The target was a nuclear transport factor 2 family protein from Nocardia, or possibly one domain of it, with the sequence: MRFSKTPAIAMLALIALITASCARNNADGAPQLSDHDQIAALVPRLGTALDERNIDQLRVICTDDITVETPGGRSVGHDAVIAQANRIHTSGQQTQHVLTDIVVDLQRDRAEVRANSTATFVLANSSTTPATPLFRVGEIYRFRAARTDHGWRLSRVASTPVWGEGTLPPTITRR

The starting design was a 67-residue minibinder: DVDDELEFIVFAAQQLYPLMNPEDRSEFEDLLEEYEAMDDSSSEEDREYLLEKFHELMNKFMKEQSS

A model of the two together, with the target as the first chain:
């Protein structure tokens, strides 16, 4: 069975038209992310920075005067917030933040943002597979974002726990 | 190791203490006071004792959540 070259020619012409349209759009100035999309992207970038232990990224995700409010207390400024994040991610612990249901309420140069978070902590244990204990916490995060000279950044992060689960292992024999 | 484990479990308890019942919350507050009173003169045995007590509190809390 032999295919006609006519369908292949028509398909290539259609692809070329689509490609030319996309290229012309990029040549006229690539579309910018909307304010809404820029603000919403800050949320998973925060989770990624924590999970990948790239905590210095908080200096570009957050404003200089960022406030973090959790049940454990309040931290203000990049240095205090980075120190708090580093305490959570020491000693071979791994985390996975799943941040979903991101709602942005944009008001010109400021925004209120909320998200659901599930954070899973894998505590280092050299003797077990899967790694145990597994500790998980469900939280509601509330953010404030502000437009700055360097783009949108988080200016406030607050969390409220909803649930926690997991089992911590018994104390191990010392020496 | 013990210091790292203690810092983590104190942090976890601080994040979750609003979910604790009044009895567990009171125990948390007492343990936190002991933890905050520690200094360089505190022994490793004192740190291990606190780690064990925080561990017991958190496991009690987690079991109550699953009921």
């Amino acid at each position: 069975m032999r295919f006609s070259k006519t369908p292949a020619i028509a398909m290539l012409a259609l692809i070329a038209l689509i490609t030319a349209s996309c290229a012309r759009n990029n040549a006229d100035g690539a579309p910018q992310l909307s304010d809404h999309d820029q603000i919403a992207a800050l949320v998973p970038r925060l989770g990624t920075a924590l999970d990948e232990r790239n905590i210095d990224q908080l200096r570009v995700i957050c404003t200089d005067d960022i406030t973090v409010e959790t049940p454990g207390g309040r931290s203000v400024g990049h240095d205090a917030v980075i120190a708090q994040a580093n305490r959570i991610h020491t000693s071979g612990q791994q985390t996975q933040h799943v941040l979903t249901d991101i709602v942005v309420d944009l008001q010109r140069d400021r925004a209120e943002v909320r998200a659901n978070s599930t954070a899973t902590f894998v505590l280092a244990n050299s003797s077990t597979t899967p790694a145990t204990p597994l500790f998980r916490v469900g939280e509601i995060y509330r953010f404030r974002a502000a437009r700055t000279d360097h783009g949108w950044r988080l200016s406030r992060v607050a969390s409220t726990p909803v649930w926690g689960e997991g089992t911590l292992p018994p104390t191990i024999t010392r020496r | 190791d013990v210091d790292d484990e203690l810092e983590f479990i104190v942090f976890a308890a601080q994040q979750l203490y609003p979910l604790m019942n009044p009895e567990d919350r009171s125990e948390f507050e007492d343990l936190l006071e002991e933890y905050e009173a520690m200094d360089d003169s505190s022994s490793e045995e004192d740190r291990e004792y606190l780690l064990e007590k925080f561990h017991e509190l958190m496991n009690k809390f987690m079991k109550e959540q699953s009921s």

The site was largely hydrophobic. Helix 1 of the binder lay across target strand residues including F121, L123, F135, V137 and P161 to W163, and reached I88 and the P71–G72 loop. Helix 3 met target E165, G166 and the L168–P170 loop segment. All structures and binding effects described here were computed, not observed.

In step 1, F8S/L19F was predicted to impair binding. Binder F8 had rested against target Q93, F121 and L123, and L19 against P161, V162 and W163, but the variant could not be placed reliably. Either the loss of a ring at position 8 or the added bulk at 19 could have been responsible.

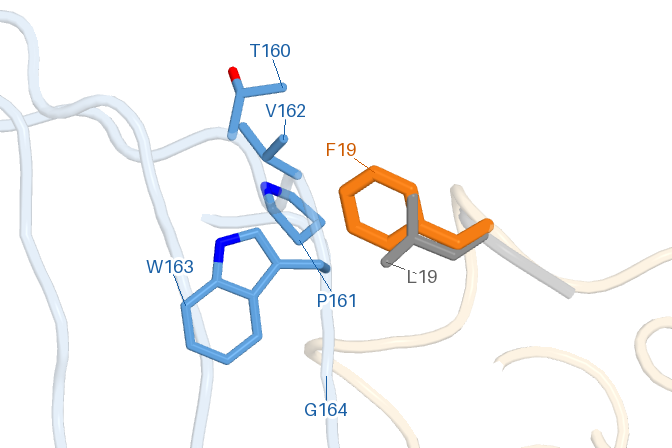
L19F near target P161, V162 and W163, with the variant laid onto the earlier pose (old side chain gray, new one orange, target residues blue). Each close-up shows one of several predicted models, with close polar atoms joined by dashes; the text counts only contacts that most of the models share.

Step 2, Q14T/E44G, left predicted binding essentially unchanged. Binder Q14 had contacted target G72, whereas the shorter threonine, in a shifted pose, only grazed target F3, I9, P71 and G72. Position 44 had no stable contact in either form. The starting design remained the baseline.

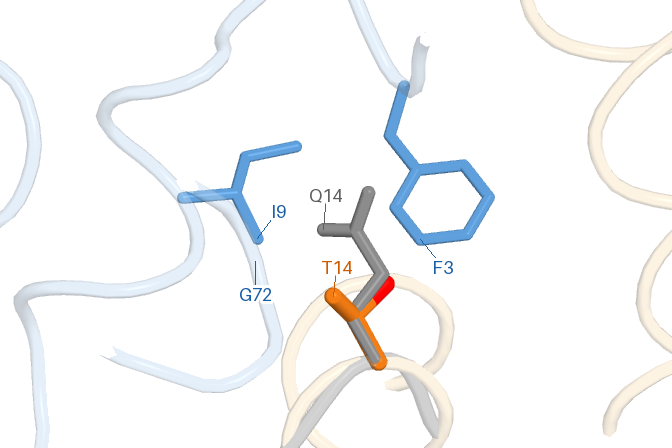
Q14T near target F3, I9 and G72, with the old binder laid onto the new pose.

With L19K in step 3, predicted binding was weaker. No dependable pose was found, plausibly because a charged amine was poorly suited to the nonpolar patch at target P161 to W163 that leucine had covered.

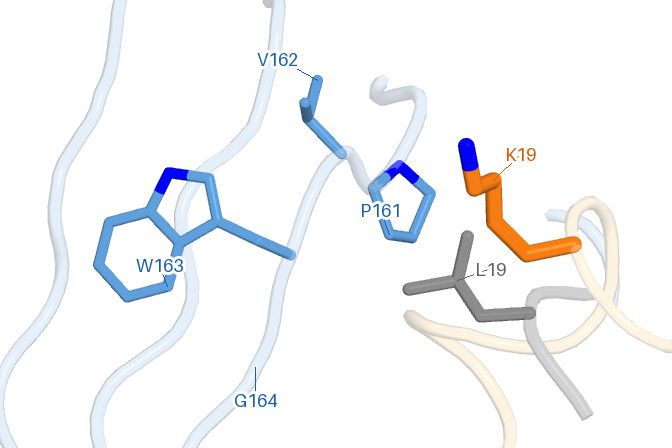
L19K beside target P161, V162, W163 and G164.

P18V, in step 4, came out level with the baseline in the prediction and was not retained. Valine, also compact and nonpolar, preserved the proline's contacts with target P71 and P161. Binder Y17 gained a hydrogen bond to the P71 backbone, without evident benefit.

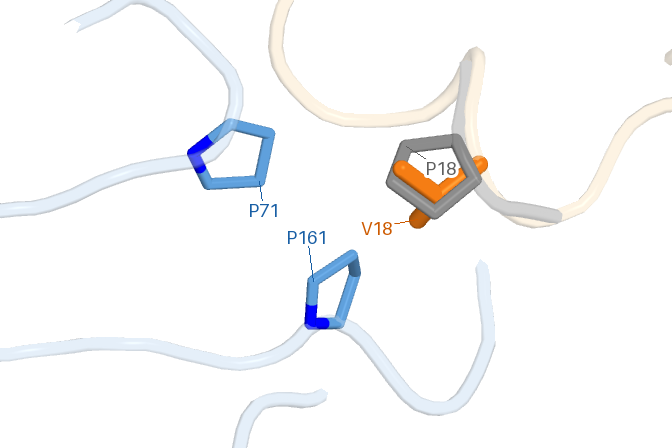
P18V with target P71 and P161.

Step 5 introduced L16Y, which came out behind in the prediction. The leucine had sat against target F135 and V137, and with tyrosine the binder's placement became uncertain. The larger, hydroxyl-bearing ring may not have fitted against these strand residues.

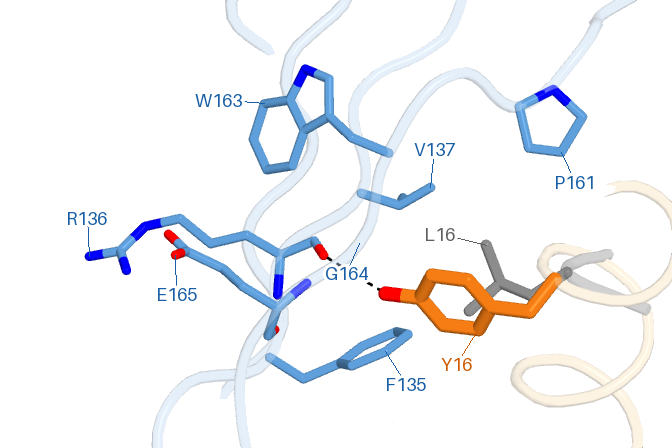
L16Y among target F135, V137, P161, W163 and G164.

In step 6, D4F made little difference to predicted binding and was set aside. The aspartate had contacted target S91, while phenylalanine merely brushed T90 and G92, apparently finding little nonpolar surface to cover.

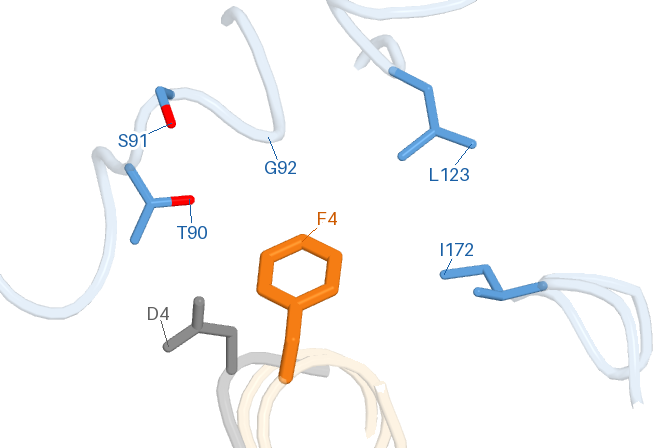
D4F near target T90, S91, G92 and L123.

Step 7, F11N/E44L, was also predicted to be about neutral. The ring of binder F11 had leaned on target I88, whereas asparagine made only glancing contact with I88, Q93 and F121. Position 44 stayed clear of the target. The pose shifted, bringing binder F8 against target P169 and binder Q15 against target F121, which may have offset the missing ring. The baseline was unchanged.

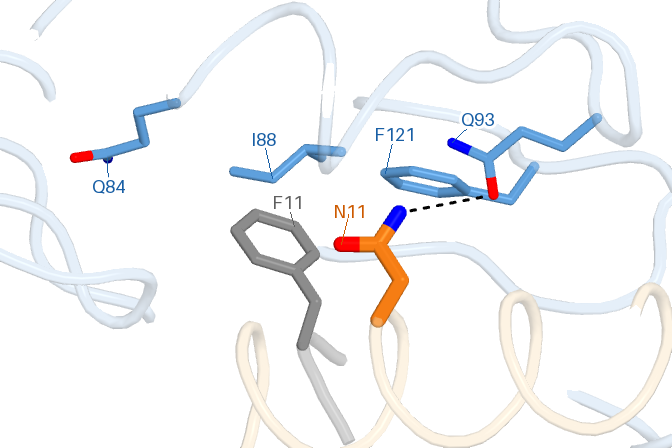
F11N near target Q84, I88, Q93 and F121.

L19V, in step 8, was predicted to impair binding, and no reliable pose emerged. Valine is nonpolar but shorter than leucine and branched nearer the backbone, so the patch at target P161 to W163 appeared to require a particular shape as well as hydrophobicity.

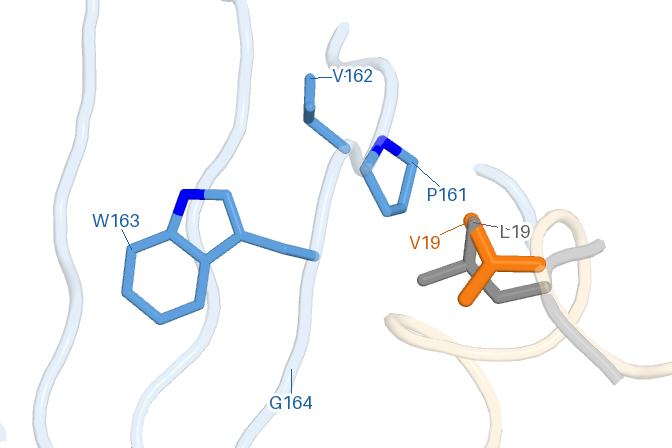
L19V beside target P161, V162, W163 and G164.

Step 9 combined E5Y/F11N and was predicted to improve binding. Binder E5 had made no lasting contact, but tyrosine lay against target L123 and P169 and hydrogen-bonded to the P169 backbone. N11 replaced the phenylalanine's packing on target I88 with a hydrogen bond to its backbone. Binder F8 also gained target V122, and binder Q15 reached target F121.

Aromatic rings pack well against leucine and proline, and the neutral result of step 7 hinted that Y5 mattered more. Neither mutation was tested alone, however, and both entered the new baseline.

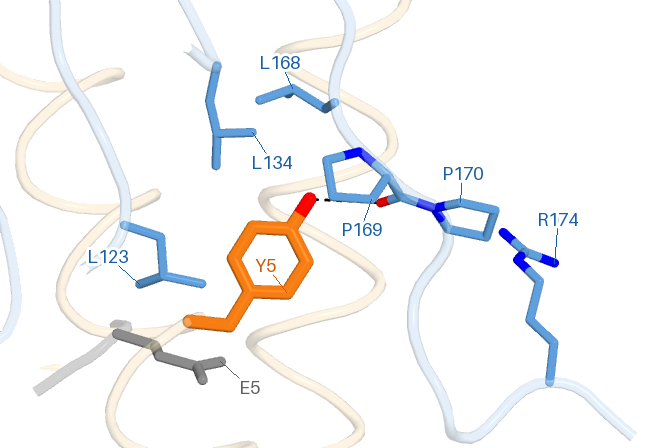
E5Y among target L123, L134, L168, P169 and P170.

With L19Y in step 10, predicted binding was much weaker, and the complex could not be modelled with confidence. As may have happened with phenylalanine, the ring probably failed to fit where leucine had met target P161, V162 and W163.

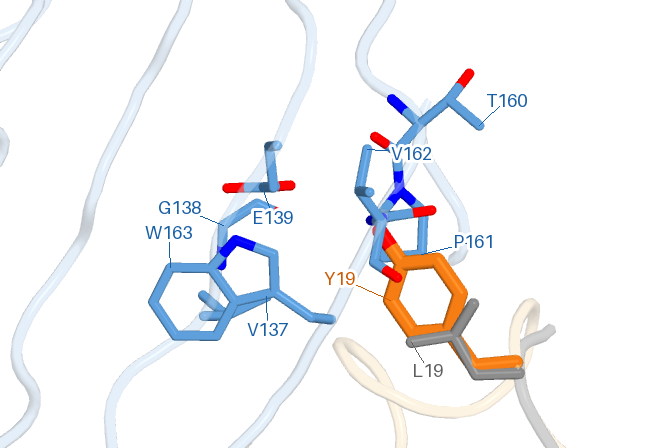
L19Y near target V137, E139, P161, V162 and W163, with the variant laid onto the earlier pose.

In step 11, L16V came out ahead in the prediction and was carried forward. Valine kept leucine's contacts with target F135 and V137 but gave up G164. Elsewhere, binder E7 gained a hydrogen bond to target T90 and binder M62 reached target L168, while binder Q15 left target F121. Together with L16Y, this suggested that space at position 16 was limited and that a smaller side chain let the helix sit more favorably.

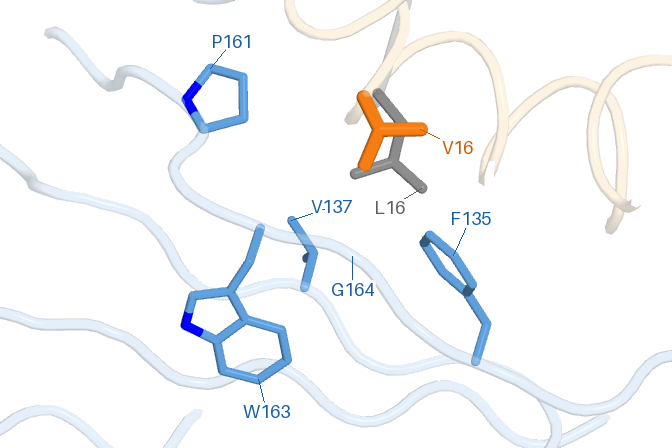
L16V with target F135, V137, P161, W163 and G164.

Step 12, M58F, was predicted to impair binding. Methionine and phenylalanine both contacted target F135 and L168, but binder Y17 lost its contact with target P71. A rigid ring may have fitted less well than the flexible methionine, although the contacts alone did not establish this.

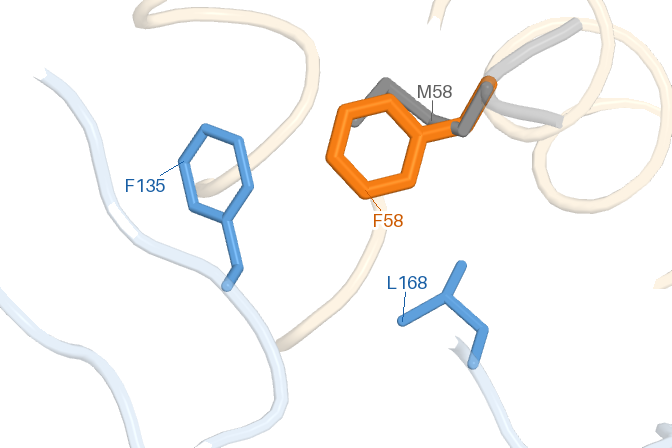
M58F with target F135 and L168.

D1S, in step 13, left predicted binding about the same and was not adopted. Neither residue at the binder's N-terminus engaged the target consistently. Binder Y17 again lost target P71, so that loss by itself was unlikely to explain step 12.

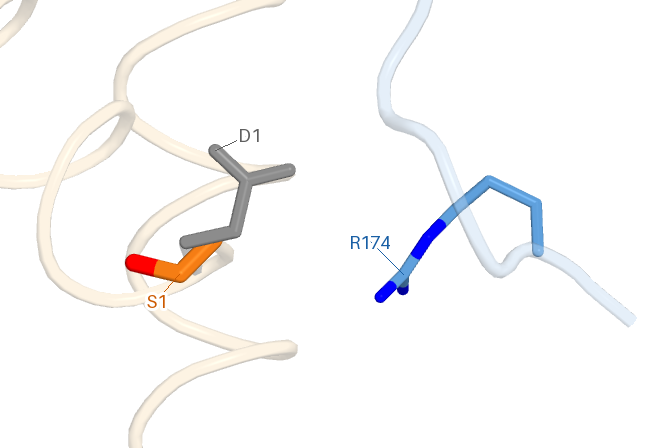
D1S shown with target R174.

With H55A in step 14, predicted binding was stronger, and the variant became the baseline. Binder H55 had hydrogen-bonded to the backbone of target P169 and rested on T171, while alanine only skimmed L168 and T171. Binder Y5 lost its own hydrogen bond to P169 but gained packing on target P133 and P170. Binder F8 also reached P133, and binder M62 left target F135. Removing the histidine may have let the proline-rich target loop settle around the aromatic residues of helix 1, outweighing the lost hydrogen bonds.

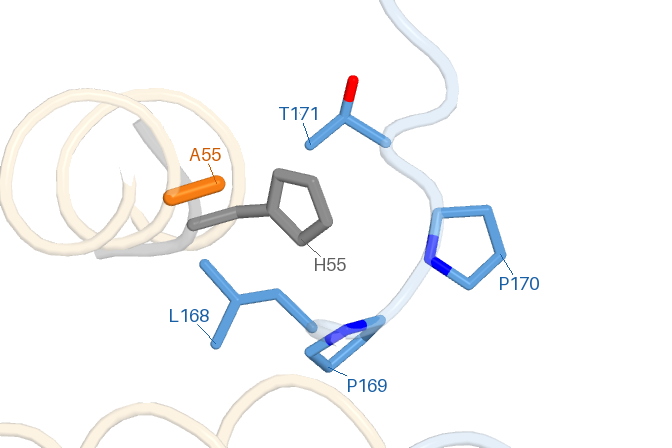
H55A beside target L168, P169, P170 and T171.

Step 15 applied M58F to this new baseline, and it came out far behind in the prediction. Position 58 still contacted target F135 and L168, but helix 1 rearranged its contacts. Binder Y5 traded packing on target P170 for a hydrogen bond to the P169 backbone, binder F8 moved from target P169 to L168, and binder E7 lost target T90, while binder Q15 gained target F135. The ring may have disturbed the loop packing that accompanied H55A.

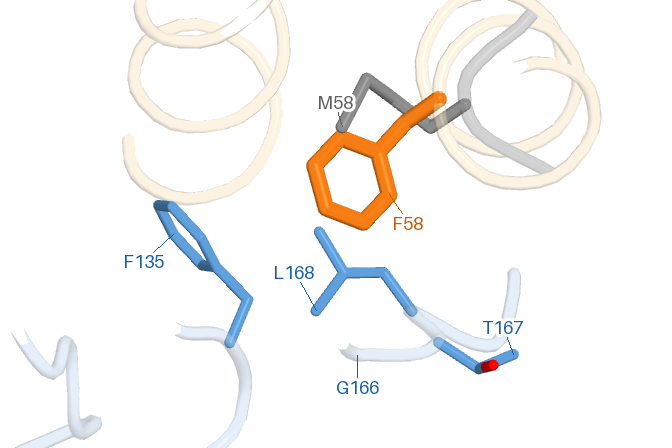
M58F with target F135, G166, T167 and L168.

In step 16, E7M had no clear effect on predicted binding and was not kept. Both side chains lay against target T90, suggesting that the charge was dispensable. Binder Y5 exchanged target P133 for T128, binder Q15 gained target V137, and binder L51 lost target P169.

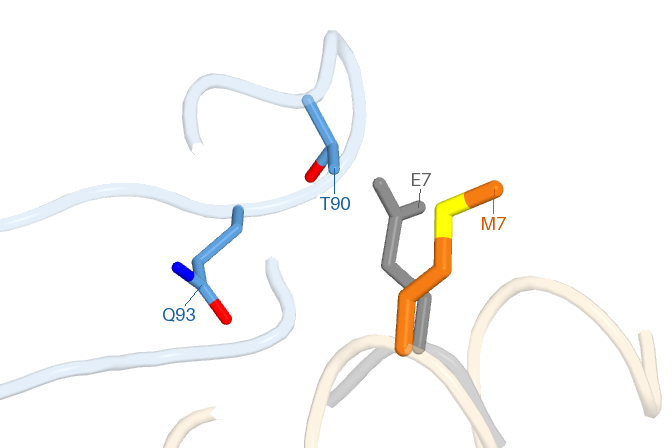
E7M near target T90 and Q93.

The best design carried E5Y/F11N/L16V/H55A and came out far ahead of the starting design in the prediction, with a confidently modelled interface. Its sequence was: DVDDYLEFIVNAAQQVYPLMNPEDRSEFEDLLEEYEAMDDSSSEEDREYLLEKFAELMNKFMKEQSS

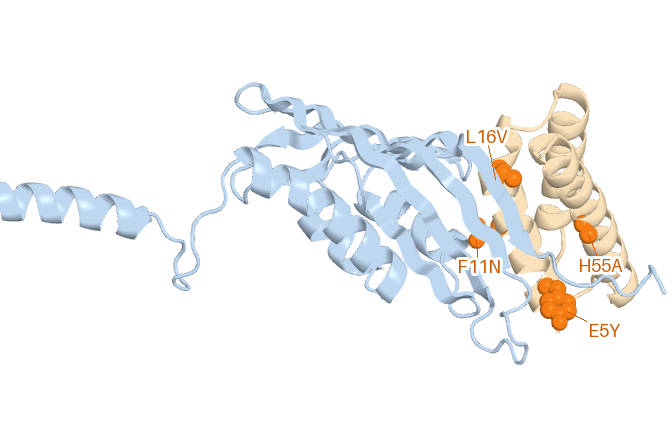
The final complex, with the target pale blue, the binder pale orange and the side chains that differ from the start as orange spheres.

Overall, the predictions favored a mostly nonpolar interface centered on helix 1. Binder F8, never mutated alone, sat among target F121 to L123, P133 to F135 and P169, with Y5 alongside it on L123 and the loop prolines. Position 16 favored a small aliphatic residue against target F135 and V137. At position 19, leucine on target P161 to W163 was preferred to every alternative tried. A polar residue was accommodated at position 11, where asparagine hydrogen-bonded to target Q93 in the final model.

On helix 3, the predictions favored flexible methionine at position 58, against target F135 and L168, and the small alanine at 55, beside the target loop. Binder positions 1, 4, 7, 14, 18 and 44 tolerated the mutations tried, without predicted gain. The changes to avoid were aromatic rings at positions 16, 19 and 58, and a charged or shortened side chain at 19.